# Mutating an antibody Fv against a DUF4349 domain-containing protein

The target, a DUF4349 domain-containing protein from Geodermatophilaceae: MKRVLPWLAAALVAGTGILFLRAELMTVDIPQPEGSYTDVVLAVSIREDEAVREEMTRGLVSNCRLLVNADVVEDSFAAVDEGVFSFRLRPGLDEFDRRELEGCLRDTKVQHLLADVRRLETVTPQDAGSPP

The starting Fv, with VH and VL each numbered sequentially: VH: EVQLVQSGAEVKKPGSSVKVSCKASGYTFRIYGISWVRQAPGQGLEWMGEISLLFDGTYYAQKFQGRVTITADESTSTAYMELSSLRSEDTAVYYCARGFFLSPYFEYWGQGTLVTVSS VL: NFMLTQPHSVSESPGKTVTISCTRSSGRIRKNLLQWYQQRPGSAPTTVIYRGNKRPSGVPDRFSGSIDSSSNSASLTISGLKTEDEADYYCQSADVTEKITVFGGGTKLTVL

The predicted pose of the binder on its target:
Amino acid sequence: MKRVLPWLAAALVAGTGILFLRAELMTVDIPQPEGSYTDVVLAVSIREDEAVREEMTRGLVSNCRLLVNADVVEDSFAAVDEGVFSFRLRPGLDEFDRRELEGCLRDTKVQHLLADVRRLETVTPQDAGSPP
Amino acid sequence: EVQLVQSGAEVKKPGSSVKVSCKASGYTFRIYGISWVRQAPGQGLEWMGEISLLFDGTYYAQKFQGRVTITADESTSTAYMELSSLRSEDTAVYYCARGFFLSPYFEYWGQGTLVTVSS
Amino acid sequence: NFMLTQPHSVSESPGKTVTISCTRSSGRIRKNLLQWYQQRPGSAPTTVIYRGNKRPSGVPDRFSGSIDSSSNSASLTISGLKTEDEADYYCQSADVTEKITVFGGGTKLTVL
Repeated sequence: MKRVLPWLAAALVAGTGILFLRAELMTVDIPQPEGSYTDVVLAVSIREDEAVREEMTRGLVSNCRLLVNADVVEDSFAAVDEGVFSFRLRPGLDEFDRRELEGCLRDTKVQHLLADVRRLETVTPQDAGSPP
Repeated sequence: EVQLVQSGAEVKKPGSSVKVSCKASGYTFRIYGISWVRQAPGQGLEWMGEISLLFDGTYYAQKFQGRVTITADESTSTAYMELSSLRSEDTAVYYCARGFFLSPYFEYWGQGTLVTVSS
Repeated sequence: NFMLTQPHSVSESPGKTVTISCTRSSGRIRKNLLQWYQQRPGSAPTTVIYRGNKRPSGVPDRFSGSIDSSSNSASLTISGLKTEDEADYYCQSADVTEKITVFGGGTKLTVL
């Protein structure tokens, strides 16, 4: 009993230290390769006509993009189906920024607009250069 | 040409309210919000709140929660900021600016409205 | 809620370089959420840097911005100082989730 208690305390201290270091490392911005990009597909739902849905979706994307170190590629935003929009971001997002963007797009309070992130995929020049 | 034109200077007594208008032109009013920013004499810029018609939301700085009311009339493309229970420290120039969350910086500002609170 | 802390004043001679800091108290500082405004007496502010390091049209390239994630801060750097650069400078950022915007306390730049 006595010998187990000091080891449990040491394990807790070590475990806490590891979790803290991982949290610190995961908050550091990682530069992404030039030529990388992230493709996003959103399905949005709201009782409005398609033009209003598009305006609201562009606004949501413009708002949430502020959390990441990327910009929407000019002319990449398009309706690909009724209530479904796609766009491309450059440079490509790392794992941390993808989670931040997805959370913002899904959880931002926009009246009755519901957004479902159907695709969120980063492509690097190495991946893009692979033959089919 | 984007323009934001504010109502004229006001002199108010402590405990009263003031309502400043900001008429927008040169863009689709519904799409962009309007922020309100004040600056007391010799002091810094202080964001008060923003109304967004597109997201149907009104957002306030905690300091002003409960004293400020921001509204808009889409038919006249005009935003309003009303500050109640005025105190002498509310003496400031009040600016409107085209909203931040759809333009990632305050590019267009009104000319400012001086509100003086004195007994 | 978060705060942006700036030095109250800085001064430097014409032709020299000055750096104005902006430190965010909580939450991660983000390049796309960081702007710098210049304000001369009696005028509305004007933007000199947006999205951390970008210049609006008409702003000279001697104005530059940077982010330091390790200190959770941003910097505005003005090189080749001119007397016309004498103004108040504000950083600005936001909390996208709570939809609030915050200005720094401002820095008075004096060009001696």

All structures and outcomes here are computed predictions, not measurements.

## Trial 1: phenylalanine in place of VH Leu54, glycine in place of VH Asp56

In the starting design, our first reference, VH Leu54 rests against target Glu55 and Met56, and VH Asp56 against target Gln111. Carrying both mutations, the binder is predicted to attach less firmly. Its placement is too uncertain to show which is responsible.

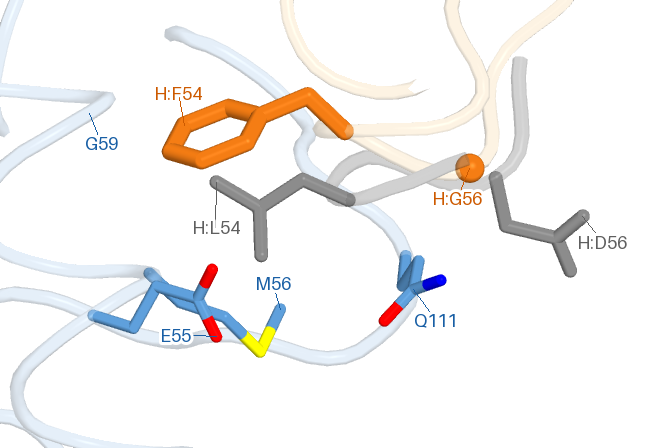
Phenylalanine at VH 54 and glycine at VH 56 (old side chains gray, new orange), with target Glu55, Met56 and Gln111 (blue). Only one of the repeated predictions is pictured each time, with dashes for its possible hydrogen bonds; the text goes by what most predictions agree on, which may be fewer bonds.

## Trial 2: tyrosine in place of VL Arg28

VL Arg28 touches target Thr27 and Phe96, hydrogen-bonds to the Thr27 backbone and forms a salt bridge with Asp29. The variant roughly matches the reference in predicted binding and is not kept. Tyrosine lies against target Met26 and Thr27, so packing may offset the lost polar bonds.

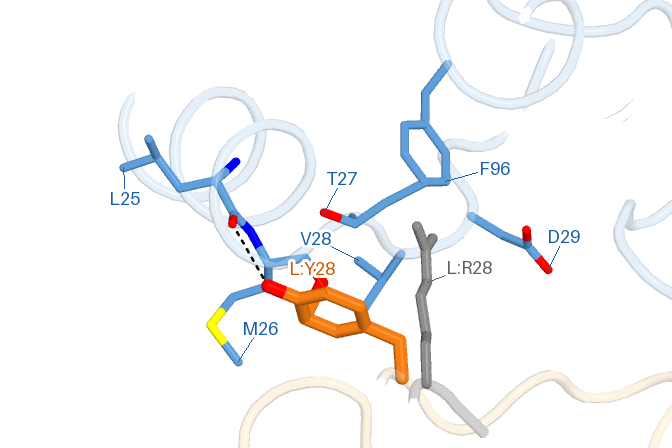
Tyrosine at VL 28, with target Met26, Thr27, Asp29 and Phe96.

## Trial 3: serine in place of VL Arg28, threonine in place of VL Arg30

Both arginines pair with target Asp29, and VL Arg30 also engages target Asp97, Glu100 and Leu67. Against the reference, this variant loses on predicted affinity. No reliable pose emerges, but removing two positive charges beside acidic residues is a plausible cause.

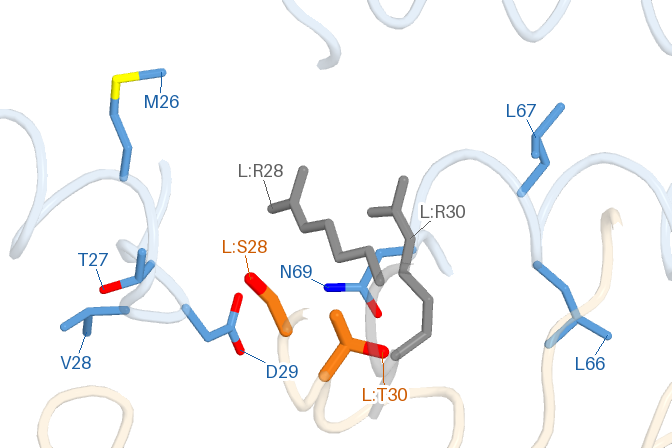
Serine at VL 28 and threonine at VL 30, with target Thr27, Asp29 and Leu67.

## Trial 4: histidine in place of VH Asp56, phenylalanine in place of VL Val96

VH Asp56 meets target Gln111, while VL Val96 sits against Asn63 and Leu67 on a target helix. The modelled binder ends up binding far worse. Its position is uncertain; the phenyl ring may crowd the helix, though histidine could also be responsible.

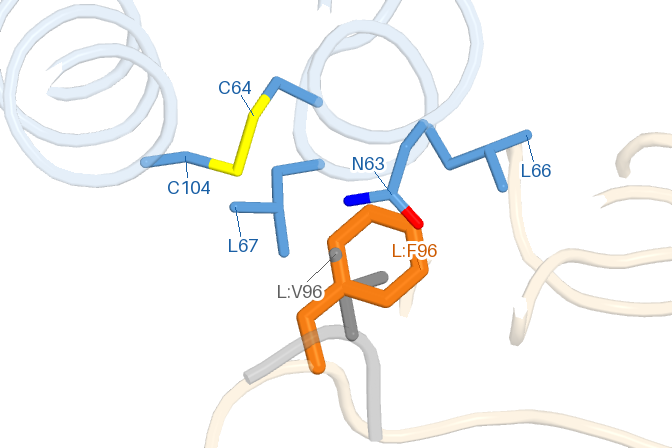
Phenylalanine at VL 96, overlaid on the reference pose, with target Asn63 and Leu67.

## Trial 5: asparagine in place of VL Val96

Now the valine touching target Asn63 and Leu67 changes alone. The predicted verdict is a loss of affinity. Without a dependable pose, we can only infer that a polar amide suits the neighbouring target leucine less than valine does.

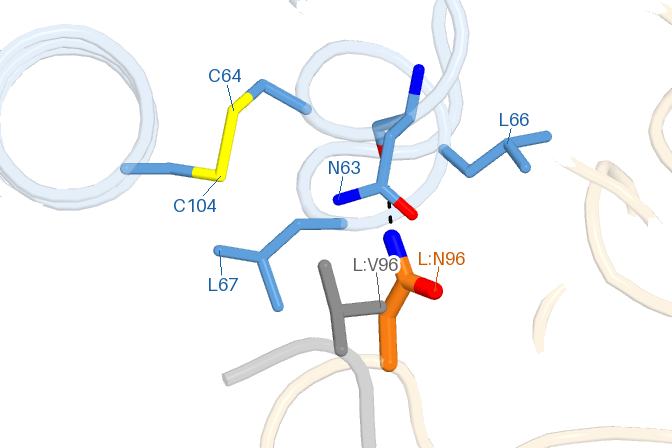
Asparagine at VL 96, with target Asn63 and Leu67.

## Trial 6: histidine in place of VH Phe101, serine in place of VL Val96

VH Phe101 grazes target Asn63, and VL Val96 contacts target Asn63 and Leu67. Computed affinity worsens sharply. The new contacts are unresolved, but both mutations remove hydrophobic surface, and either could matter.

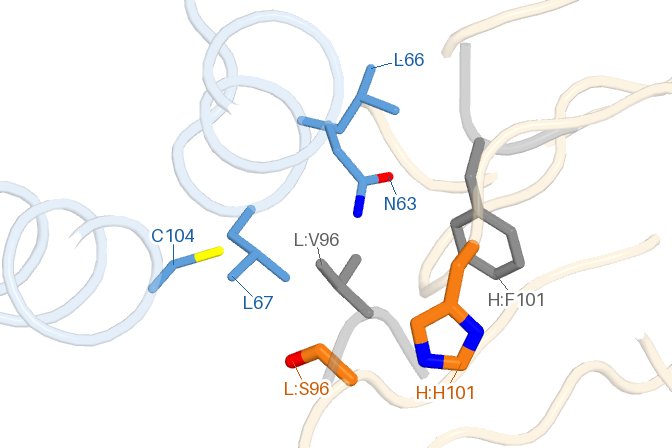
Histidine at VH 101 and serine at VL 96, with target Asn63, Leu66 and Leu67.

## Trial 7: glutamate in place of VL Asn32

VL Asn32 touches target Leu66 and hydrogen-bonds to the target backbone at Val68 and Ala70. With glutamate, the binder is expected to attach far less firmly. The pose is unsettled, but a carboxylate cannot donate hydrogen bonds and may be repelled by target Asp71.

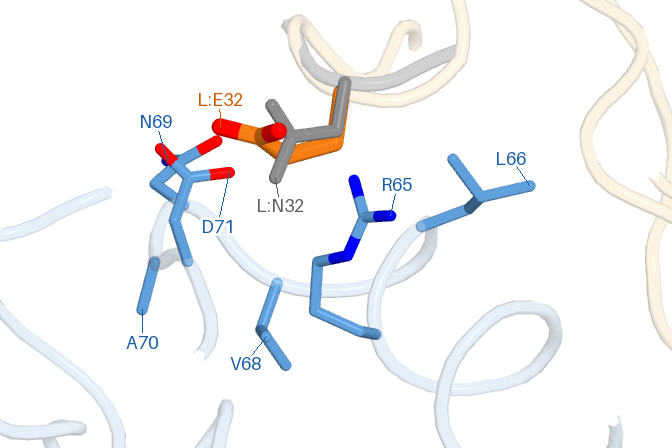
Glutamate at VL 32, overlaid on the reference pose, with target Val68, Ala70 and Asp71.

## Trial 8: arginine in place of VL Lys99

VL Lys99 only brushes target Asn63 and Thr108. This variant far outperforms the starting design in predicted binding and becomes the reference.

Arginine hydrogen-bonds to target Asn63 and rests on Thr108, probably because its broad guanidinium group reaches partners that lysine misses. Elsewhere, VH Tyr59 engages target Lys109 and VH Phe55 meets target Met56, while some contacts lapse, including the bond from VL Asn32 to target Ala70.

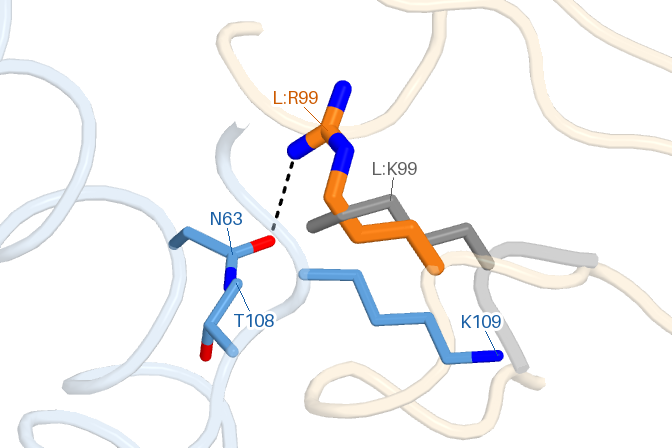
Arginine at VL 99, with target Asn63, Thr108 and Lys109.

## Trial 9: tyrosine in place of VH Phe101, serine in place of VL Thr97

VH Phe101 skims target Asn63 and Leu66. VL Thr97 touches target Asp107 and shares a backbone hydrogen bond with target Lys109. With these mutations, predicted binding ends up far worse.

Tyrosine finds no stable partner, serine only grazes target Cys104 and Thr108, and neighbouring packing on target Thr108 and Lys109 disappears. A loosened hold on that loop may explain the drop, though neither mutation is isolated.

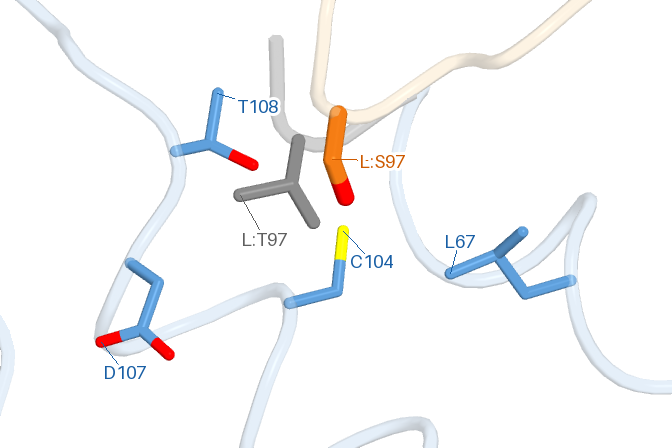
Serine at VL 97, with target Cys104, Asp107 and Thr108.

## Trial 10: serine in place of VH Leu102, leucine in place of VL Asn32

VH Leu102 covers target Gly59, while VL Asn32 touches target Leu66 and bonds to the Val68 backbone. The computed verdict is a large loss. Serine scarcely reaches the helix, and leucine contacts target Leu66 and Asn69 without that hydrogen bond. Either deficit could be costly.

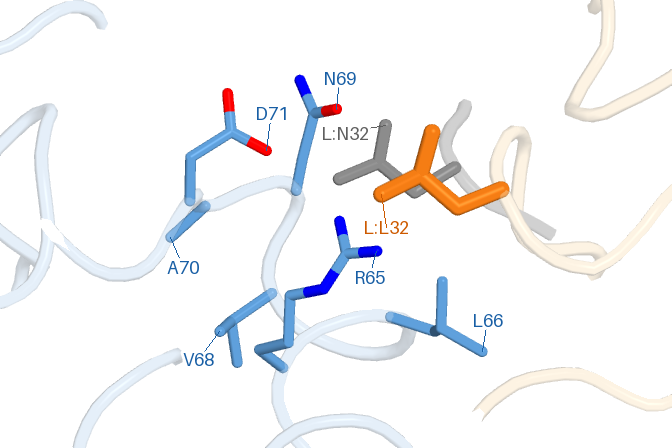
Leucine at VL 32, with target Leu66, Val68 and Asn69.

## Trial 11: serine in place of VL Lys31, isoleucine in place of VL Thr97

VL Lys31 lightly touches target Asn69, and VL Thr97 contacts target Asp107 and the Lys109 backbone. Predicted affinity improves, and both mutations join the reference.

Isoleucine keeps threonine's contacts and adds target Cys104, whereas serine has no consistent partner. Extra hydrophobic packing is a likely contributor, but removing the lysine may also help.

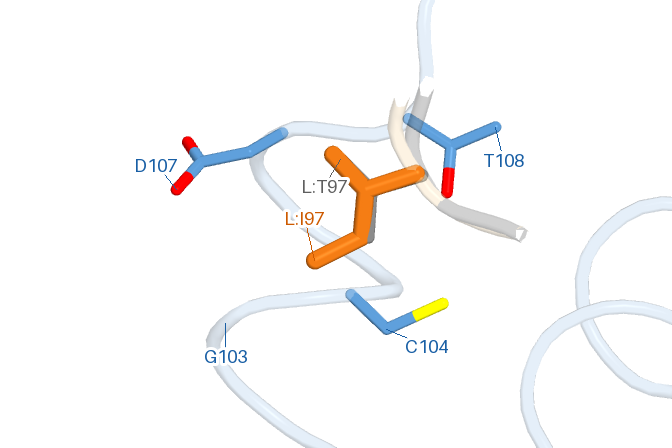
Isoleucine at VL 97, with the earlier binder overlaid on the variant's pose, beside target Cys104 and Asp107.

## Trial 12: arginine in place of VH Phe100

VH Phe100 has no persistent target contact in this reference. Carrying arginine, the binder is predicted to attach far less firmly. Yet arginine forms a salt bridge with target Glu24, and other VH contacts appear. The contacts do not explain this result.

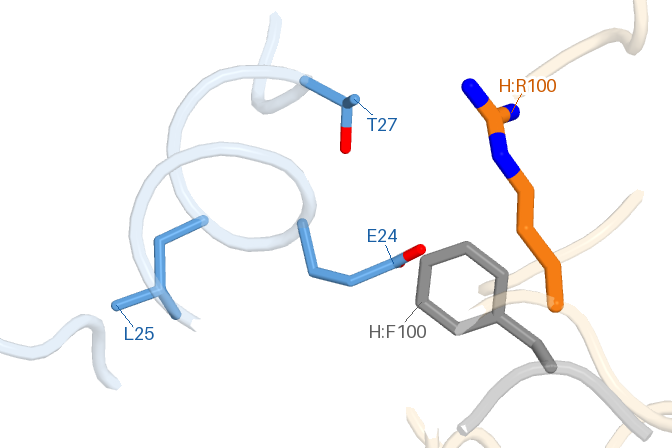
Arginine at VH 100, with target Glu24, Leu25 and Thr27.

## Trial 13: tyrosine in place of VH Phe55

VH Phe55 nestles against target Gly59, Leu60 and Val110. The variant falls far short of the reference in modelled binding.

Tyrosine trades packing on target Leu60 for a hydrogen bond to its backbone. Despite new contacts elsewhere, VL Asn32 and VL Arg99 lose their bonds to target Val68 and Asn63. Fitting a hydroxyl into this nonpolar patch may shift the whole binder.

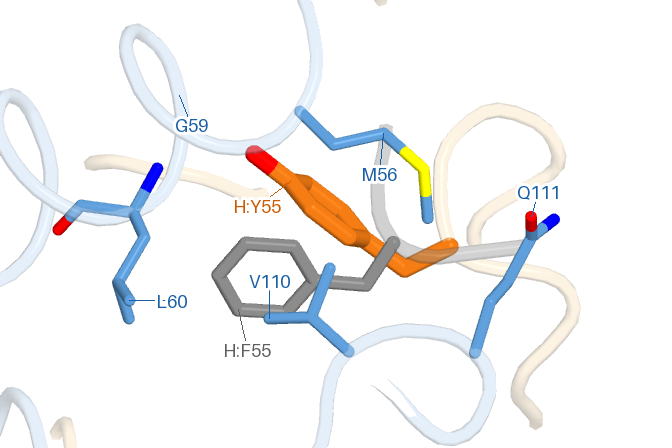
Tyrosine at VH 55, with target Gly59, Leu60 and Val110.

## Trial 14: glycine in place of VL Arg30

Here VL Arg30 bonds to the backbone of target Leu67 and pairs with target Asp97. Against the reference, the variant loses on computed affinity. Glycine makes no lasting contact, and a salt bridge gained between VL Arg51 and target Asp71 apparently fails to compensate.

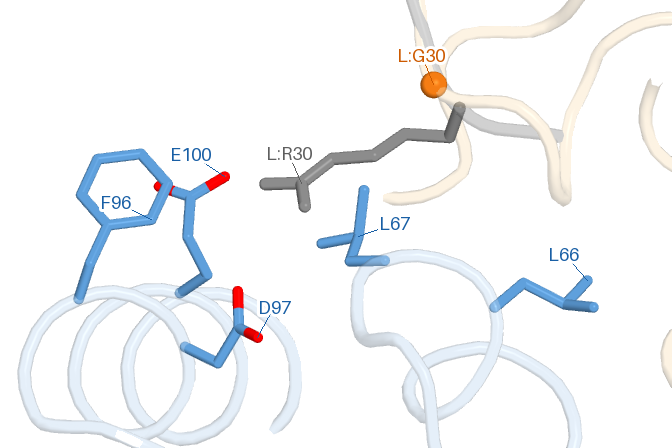
Glycine at VL 30, with target Leu67, Asp97 and Glu100.

## Trial 15: tyrosine in place of VL Asn32

VL Asn32 still contacts target Leu66 and the Val68 backbone. With tyrosine, the modelled binder ends up binding better and becomes the reference.

Tyrosine spans target Leu66, Asn69, Ala70 and Asp71, hydrogen-bonding to Asp71 and, through its backbone, to Asn69. VL Ser31 now bonds to target Asn69 too. The likely advantage is a broad ring combined with a hydrogen-bond donor, which neither glutamate nor leucine offers.

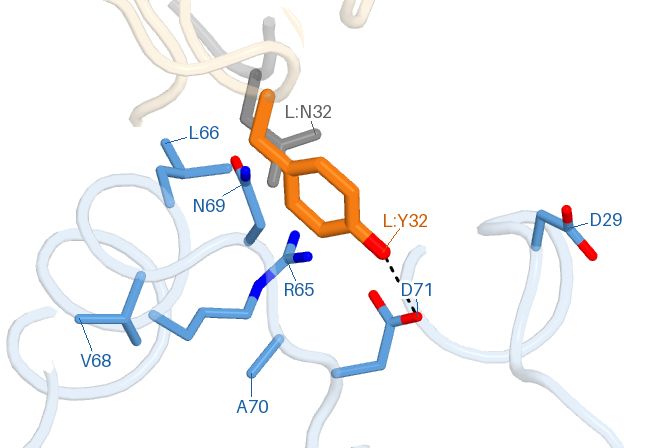
Tyrosine at VL 32, with target Leu66, Asn69, Ala70 and Asp71.

## What the predictions favor

The best design, predicted to bind far better than the start, carries VL Ser31, Tyr32, Ile97 and Arg99: VH: EVQLVQSGAEVKKPGSSVKVSCKASGYTFRIYGISWVRQAPGQGLEWMGEISLLFDGTYYAQKFQGRVTITADESTSTAYMELSSLRSEDTAVYYCARGFFLSPYFEYWGQGTLVTVSS VL: NFMLTQPHSVSESPGKTVTISCTRSSGRIRSYLLQWYQQRPGSAPTTVIYRGNKRPSGVPDRFSGSIDSSSNSASLTISGLKTEDEADYYCQSADVIERITVFGGGTKLTVL

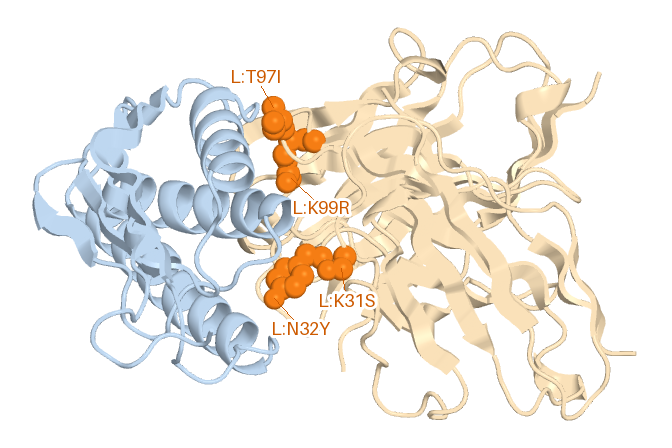
The final complex, with the target pale blue, the binder pale orange and the mutated side chains as orange spheres.

The predictions favor arginine at VL 99 to reach target Asn63 and Thr108, and tyrosine at VL 32 along the target's Asn69–Asp71 loop. They favor hydrophobic isoleucine at VL 97 beside target Cys104, at least together with serine at VL 31. They also support keeping positive VL Arg30 near target Asp97 and Glu100, compact nonpolar VL Val96 by the helix, and VH Phe55 against target Leu60 and Val110. VL 28 tolerates tyrosine.

They disfavor glutamate at VL 32, asparagine at VL 96, an added hydroxyl at VH 55 and arginine at VH 100. Replacing VH Phe101 or VH Leu102 also looks risky, though only paired mutations test them. A new hydrogen bond or salt bridge alone does not ensure better predicted binding.